# An antibody Fv against a stress-response A/B barrel protein

The surface covered by this antibody is a patch of helices, loops and strand edges, where acidic side chains lie beside small nonpolar ones. It belongs to a stress-response A/B barrel domain-containing protein from Bacillota. All structures and outcomes here are computed, so each verdict comes from a model and not from an assay.

Target sequence: MKHLIIVKFKENVWARESEASREMLADIREIFDRTQQIEGVHTVNIYENVTPRPNRHDLMIEMEMDPEALPVYDASAAHQEWKAKYGDAIQSKTIFDYE

Starting Fv: VH: QVQLVQSGAEVKKPGSSVKVSCKASGGTLKEYTISWVRQAPGQGLEWMGWILLGYGGTNYAQKFQGRVIITADESSNTAYMELNSLKSEDTAVYYCAKFARVKNEYSGRSSLVGLGIWGQGTMVTVSS VL: DIVLTQTPLSLPVSLGDQASISCRSSQSYVDSAGNIEVHWYLQKPGQSPKLLIYKVSNRLSGVPDRFSGSGSGTDFTLKISRVEAEDLGVYFCSQRDKKFRRTFGAGTKLELK

In silico complex, binder last:
Amino acid sequence: MKHLIIVKFKENVWARESEASREMLADIREIFDRTQQIEGVHTVNIYENVTPRPNRHDLMIEMEMDPEALPVYDASAAHQEWKAKYGDAIQSKTIFDYE
Amino acid sequence: QVQLVQSGAEVKKPGSSVKVSCKASGGTLKEYTISWVRQAPGQGLEWMGWILLGYGGTNYAQKFQGRVIITADESSNTAYMELNSLKSEDTAVYYCAKFARVKNEYSGRSSLVGLGIWGQGTMVTVSS
Amino acid sequence: DIVLTQTPLSLPVSLGDQASISCRSSQSYVDSAGNIEVHWYLQKPGQSPKLLIYKVSNRLSGVPDRFSGSGSGTDFTLKISRVEAEDLGVYFCSQRDKKFRRTFGAGTKLELK
Repeated sequence: MKHLIIVKFKENVWARESEASREMLADIREIFDRTQQIEGVHTVNIYENVTPRPNRHDLMIEMEMDPEALPVYDASAAHQEWKAKYGDAIQSKTIFDYE
Repeated sequence: QVQLVQSGAEVKKPGSSVKVSCKASGGTLKEYTISWVRQAPGQGLEWMGWILLGYGGTNYAQKFQGRVIITADESSNTAYMELNSLKSEDTAVYYCAKFARVKNEYSGRSSLVGLGIWGQGTMVTVSS
Repeated sequence: DIVLTQTPLSLPVSLGDQASISCRSSQSYVDSAGNIEVHWYLQKPGQSPKLLIYKVSNRLSGVPDRFSGSGSGTDFTLKISRVEAEDLGVYFCSQRDKKFRRTFGAGTKLELK
């Protein structure tokens, strides 16, 4: 199963070229890389939006996992850290799960 | 590398409980899974359950559901296995174990493989 | 629960012999990444088990190349091309299911004739 987390940050939080956003991405990467310590989480990739046009989000986090790993991930310290650090900075979050 | 050191041998009476500790050293335990496996004398290995360190999510083998409680104390890097209502057939060596990780030298990524790091074992004897 | 049946339960050998140990699973399981979560362990007398082979056929670092694992579906094999004295002990296969629960085979004792 692919578990996609598609995020748009609030105004003035994310600017792809800025040093602050590069540091933020590195922190988000480190948080999600730790989810690979969860049995059944196979890969984690992060993609940035590259088209500066309306109706786009900023990041897509792609996790490949066994479906049974999703509740374990939900309860994980990495997931809680993600919500605690970045939950208030997010304007819109969409979850999309596919095979 | 993480090393797992367990508490010492115990002698228990039927109907009592035992709590075995497993302390990790040489690394961080954030988001590690600790499994408990037992071995009766002259017998094979029997997986009892695991705990995900952090939020303490647990998974128990059906045979031990309701009798085993696996917990952890992150401040001391220690996991615990408590087995209640002991019987003579619970006489065994109790191991804690953790996944090994292998690193892909080209990508730099690592993945979990089988139980590659084991504690030394704790003998629990249940006798009247 | 998945039941693993190992054969033989005792395997007497001479040093230098080839050894072959079978593990049969009551049900197949493949994770969403295509992995078969069947592993092999060696337990020497008075020691904790040690992981040898993970995901059917992959040797853990430091495991000699005389050990090889193979199999698919429900049938798995561990082979030792030339048995050495340090290889003596009890071999266990294990498998995990989709709910991350594990079972072990009953073990195969590799011992001198």

Residues are numbered sequentially along each chain. Binder residues carry VH or VL, and residues without a chain label are the target's. Each mutant is built on, and compared with, the incumbent, the best design so far.

## CDR-H1 and the light-chain loops

Where does VH E31D stand against the starting design? It comes out ahead in predicted binding and becomes the incumbent. The CDR-H1 glutamate forms a salt bridge with R34, packs on A77 and A78, and hydrogen-bonds to the backbone of A78. Aspartate keeps the bridge and bonds to the backbones of both alanines. The shorter side chain probably places its carboxylate better at the start of this helix, where backbone NH groups welcome a negative charge. Elsewhere, VH L112 gains contact with I38, and VL S32 packs against D66.

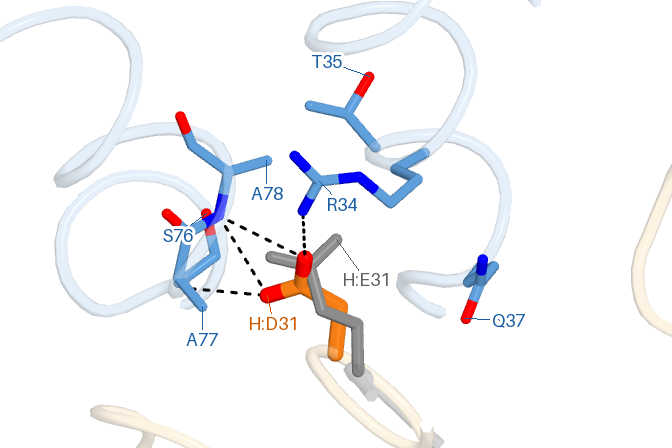
VH E31D is shown near R34, Q37, A77 and A78, with the old side chain gray, the new one orange and the target's residues blue. Each close-up shows one of several predicted models, with close polar atoms joined by dashes; the description keeps to bonds found in a majority of the models.

Following VH S110D + VL Y29D + VL R102P, how does the binder compare? It is predicted to bind far worse, and the model cannot place it reliably. In the incumbent, VH S110 grazes Q36, VL Y29 grazes D66, and VL R102 forms a salt bridge with E39. The mutant brings an acid near D66 and replaces an E39 partner with proline, which donates no hydrogen bond and may distort CDR-L3. Any of the three mutations could contribute.

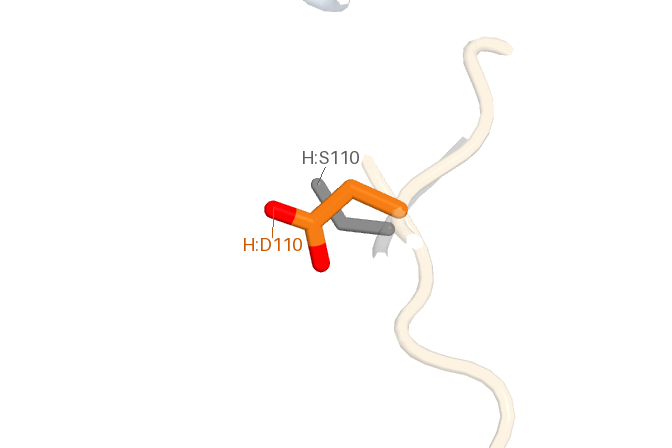
VH S110D is overlaid on the earlier design's pose, with no target residue close enough to draw.

Does VL R96L weaken or strengthen predicted binding? It weakens it greatly, leaving no dependable model of the complex. This CDR-L3 arginine packs on E39 and forms salt bridges with both E39 and D66. Leucine can balance neither charge. Since this is the only mutation, the result points directly to the value of a cation between the two acids.

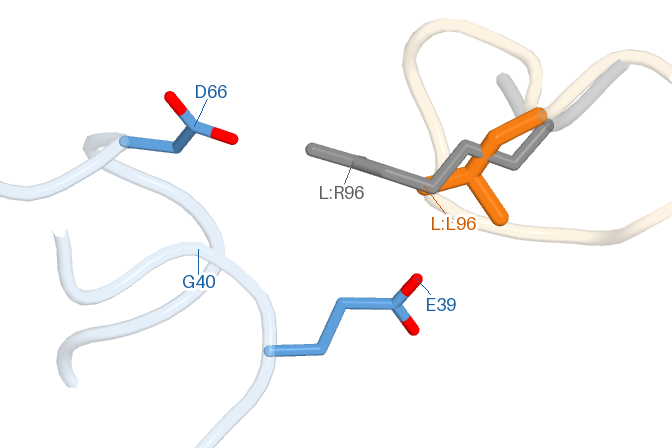
VL R96L is overlaid on the earlier design's pose beside E39, G40 and D66.

Where does VH Y32F rank? It is level with the incumbent in predicted binding and is not kept. Both rings pack on Q37 from CDR-H1, so the tyrosine hydroxyl appears to add little.

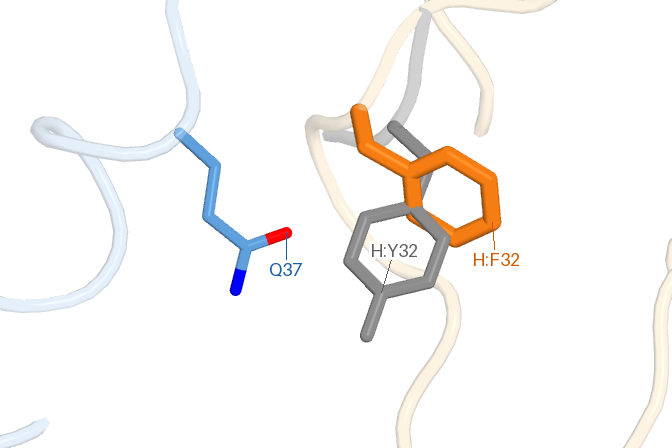
VH Y32F is shown next to Q37.

How does the binder fare after VH Y32Q + VL F100V? It is expected to bind far worse, and its position on the target becomes uncertain. Two aromatic rings go at once: VH Y32 against Q37, and VL F100, which spreads from CDR-L3 across E39, G40, E68 and A69. Valine is probably too small to cover that patch, although the effect of the glutamine cannot be separated out.

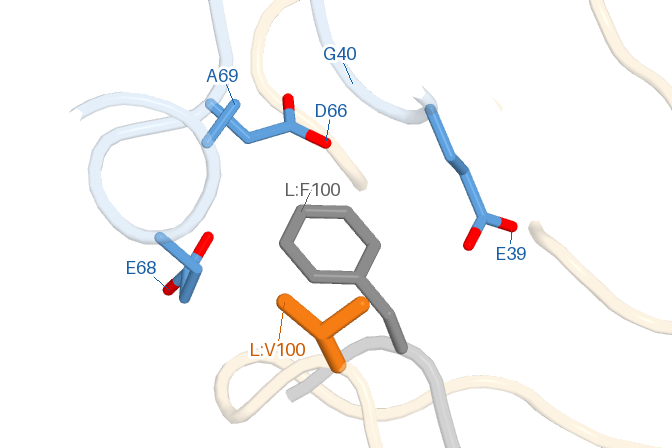
VL F100V is shown with E39, G40, D66, E68 and A69.

## CDR-H2 and the helix around A77

Is binding weakened or strengthened by VH Y55G + VH F99L? The model has it greatly strengthened, and this mutant becomes the incumbent. VH Y55 in CDR-H2 packs on Q80, whereas glycine only brushes A75, S76 and A77. In CDR-H3, leucine packs on E39 as phenylalanine did. VH D31 now also packs on R34 and VL S32 gains a hydrogen bond to H42, while VH L112 loses I38. Shedding bulk may let the Fv settle more comfortably, but the contacts do not fully explain so large a gain, and neither mutation is tested alone.

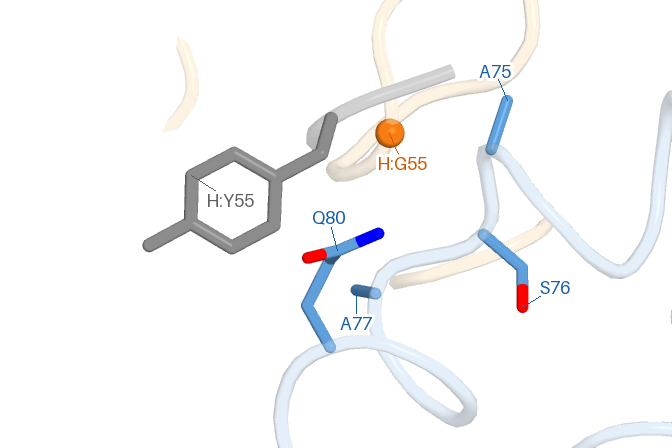
VH Y55G is shown beside A75, S76, A77 and Q80.

Where does VH L29S + VH L53V + VH G57P stand? It moves ahead in computed binding and takes over as the incumbent. VH positions 29 and 53 make no lasting target contact before or after. VH G57 makes none either, but proline there packs on A75 and may stiffen CDR-H2. In CDR-H1, VH T28 gains a hydrogen bond to Q37 and VH K30 a salt bridge with E81, which suggests a small shift of that loop. The credit belongs to the three mutations together.

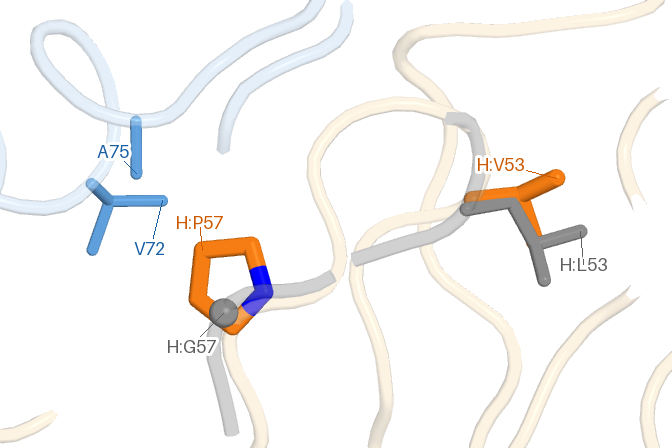
VH G57P and VH L53V are shown with V72 and A75.

Following VH G54R + VH S110D, how does binding compare? It is predicted to be far worse. VH G54 only skims A77. Arginine packs there but brings its positive charge close to R34, the partner of VH D31. VH D31 loses packing on R34 and A78, and VH T28 loses its bond to Q37. New contacts from VH R101 to Q37 and VH R109 to N45 do not compensate. Repulsion is a plausible cause, but VH S110D, which gives up a faint touch on H42, has now appeared in two poor mutants and may share the blame.

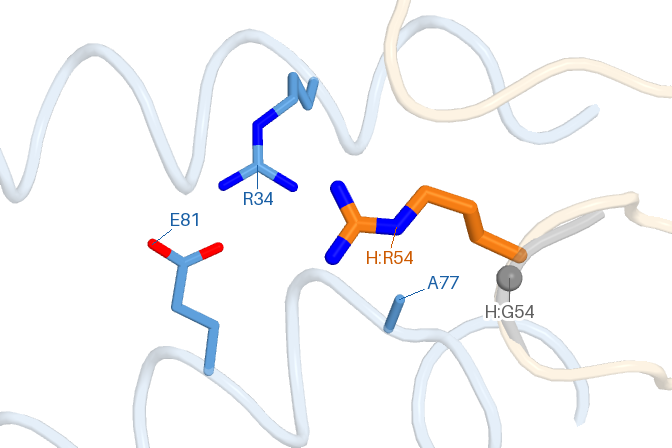
VH G54R is shown near R34, A77 and E81.

## CDR-H3 and the rim of the interface

Does VH R101Q + VH E105P + VL K99V weaken or strengthen binding? It does neither in the model, so the incumbent stays. VH R101 lightly touches Q36 and Q37, and glutamine draws back from them. VH position 105 has no regular contact with either side chain, and valine at VL 99 just reaches E68, which the lysine does not. VH D31 gains contact with S76, while VH T28 loses its bond to Q37 and VH K30 moves away from R34. These peripheral changes seem small or offsetting.

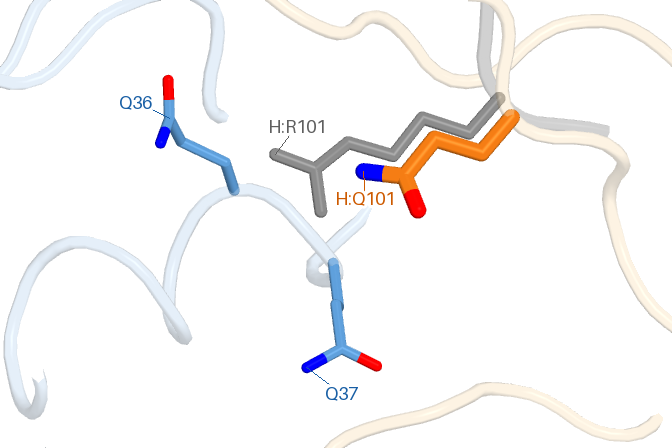
VH R101Q, one of this mutant's three mutations, is shown beside Q36 and Q37.

Where does VH R101Q stand by itself? It is level in predicted binding and is set aside. The light touch on Q36 and Q37 disappears again, and the same shifts at VH T28, VH K30 and VH D31 recur. This mutation is therefore enough to produce that rearrangement, at no evident cost.

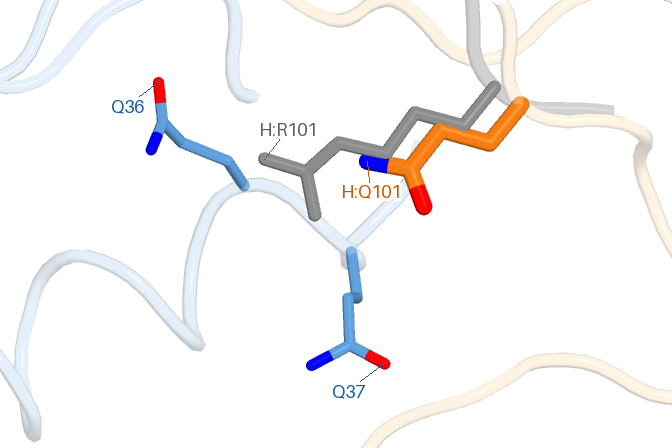
VH R101Q is shown as a single mutation, with Q36 and Q37.

How does the binder compare after VH Y32R + VH P57Q + VL S32R? It is expected to bind worse. VH Y32, by now only grazing Q37, becomes an arginine that hydrogen-bonds to it, while VH T28 loses its own bond there. Glutamine at VH 57 packs on V72 in place of proline on A75. In CDR-L1, VL S32 hydrogen-bonds to H42, D66 and the backbone of M65. Arginine keeps the backbone bond to D66, packs on D66 and P67, and forms a salt bridge with the target's E99, but gives up the other bonds. Losing the serine's compact network may outweigh the new bridge, though none of these mutations is isolated.

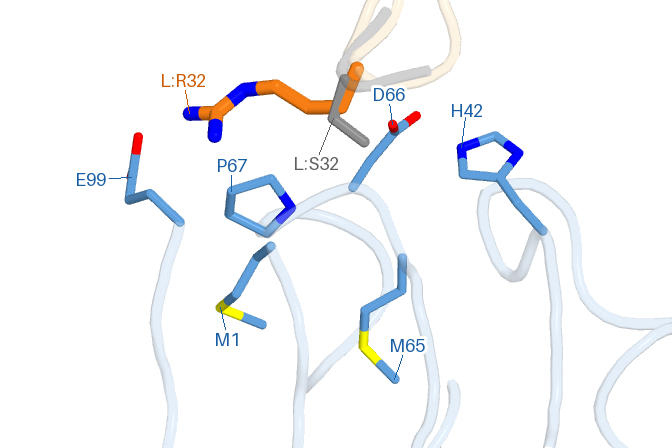
VL S32R is shown among H42, M65, D66, P67 and the target's E99.

Does VL K99V alone weaken or strengthen binding? Predicted binding holds steady, and the mutation is not kept. The CDR-L3 lysine has no lasting partner and valine only brushes E68, so the positive charge seems dispensable here despite the nearby acid.

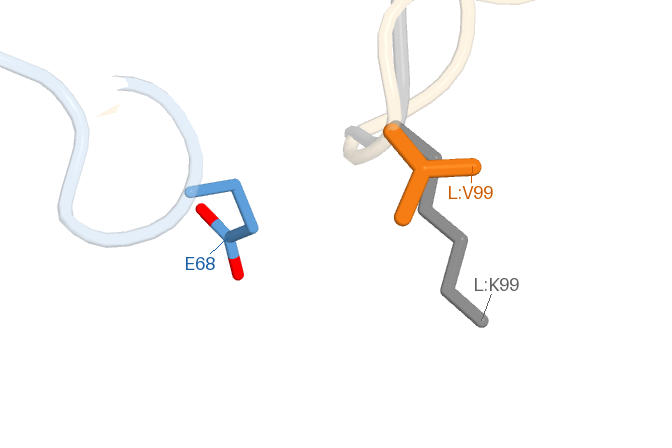
VL K99V is shown next to E68.

Where does VH S107T rank? It draws level with the incumbent in computed binding and is not adopted. Neither serine nor threonine at this CDR-H3 position engages the target consistently, so the added methyl group has little to act on.

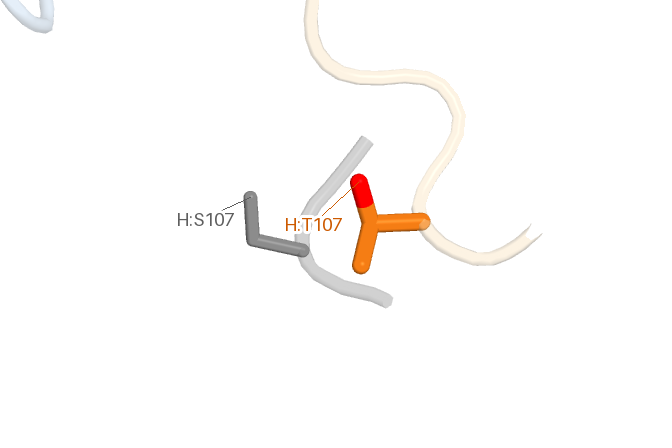
VH S107T is shown with no target residue near enough to draw.

## The CDR3 loops around E39 and H42

Following VH A100E + VL K99V, how does the binder compare? It is predicted to bind comparably, and the incumbent remains. Neither alanine nor glutamate at VH 100 holds a target contact, and the VL valine again brushes E68. VH T28 loses its bond to Q37, further evidence that this bond matters little.

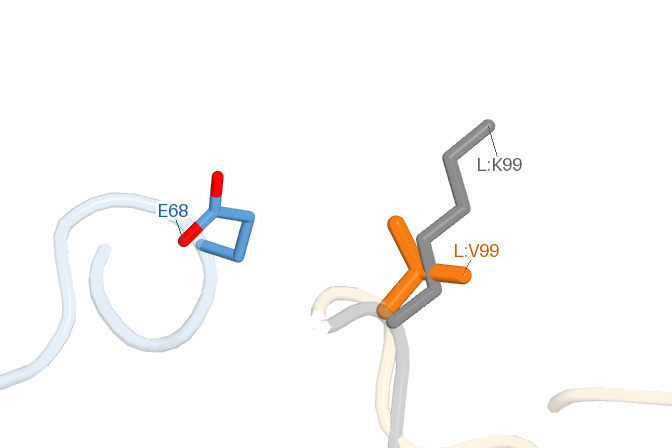
VL K99V, here paired with VH A100E, is shown beside E68.

Does VL R102H weaken or strengthen binding? The prediction is essentially unchanged, so arginine stays. Histidine replaces the salt bridge to E39 with a hydrogen bond, and the backbone of VH D31 gains a bond to Q37. A polar partner for E39 appears sufficient here, perhaps because VL R96 still supplies a charge. Proline, tried earlier with two other mutations, could offer neither interaction.

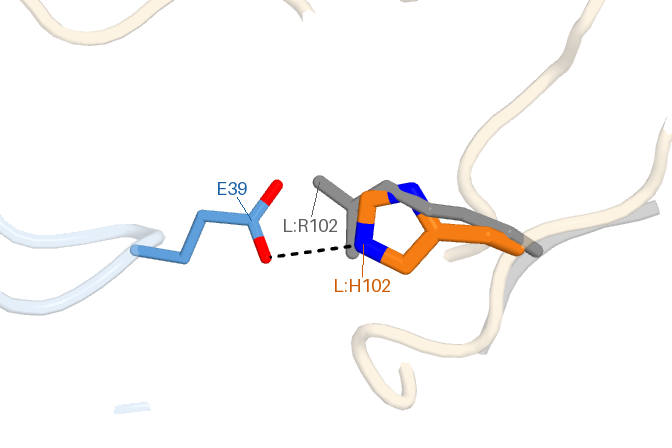
VL R102H is shown with E39.

Where does VH S110G stand? It is level in modelled binding and is not carried forward. The serine's faint contact with H42 disappears, and neighbouring VH R109 gains a hydrogen bond to N45. The serine side chain seems unnecessary, although that does not show whether aspartate is harmless here.

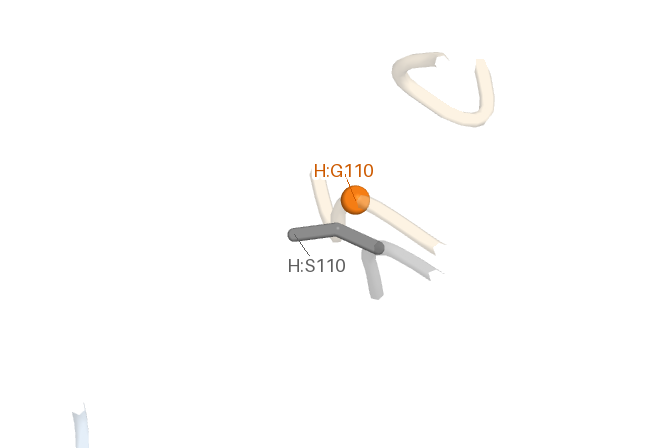
VH S110G is shown with no target residue within drawing range.

## The whole interface

The best design overall carries VH L29S + E31D + L53V + Y55G + G57P + F99L, with VL unchanged. It is predicted to bind far better than the starting Fv, and its modelled interface is confident.

Final Fv: VH: QVQLVQSGAEVKKPGSSVKVSCKASGGTSKDYTISWVRQAPGQGLEWMGWILVGGGPTNYAQKFQGRVIITADESSNTAYMELNSLKSEDTAVYYCAKLARVKNEYSGRSSLVGLGIWGQGTMVTVSS VL: DIVLTQTPLSLPVSLGDQASISCRSSQSYVDSAGNIEVHWYLQKPGQSPKLLIYKVSNRLSGVPDRFSGSGSGTDFTLKISRVEAEDLGVYFCSQRDKKFRRTFGAGTKLELK

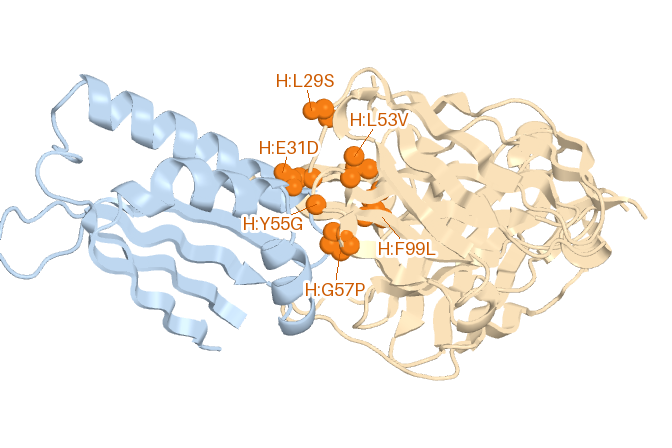
The final complex is shown with the target pale blue, the binder pale orange and the side chains that differ from the start as orange spheres.

At the acidic patch, the predictions favor arginine at VL 96 to bridge E39 and D66, backed by a hydrogen-bond donor, arginine or histidine, at VL 102. Less directly, they favor a broad aromatic ring at VL 100 over E39, G40, E68 and A69, and a small polar serine at VL 32 among H42, M65 and D66.

Along the helices, they favor aspartate at VH 31, which reaches both R34 and the backbone of A77 and A78. Either tyrosine or phenylalanine serves at VH 32 beside Q37. Glycine at VH 55 with leucine at VH 99, and proline at VH 57 with VH S29 and VH V53, are supported as combinations.

The clearest thing to avoid is a nonpolar replacement for VL R96. Arginine at VH 54 near R34, aspartate at VH 110 or VL 29, and proline at VL 102 are also suspect, though each appears only alongside other mutations. The substitutions tried at VH 100, 101, 105 and 107 and VL 99 leave predicted binding about where it was.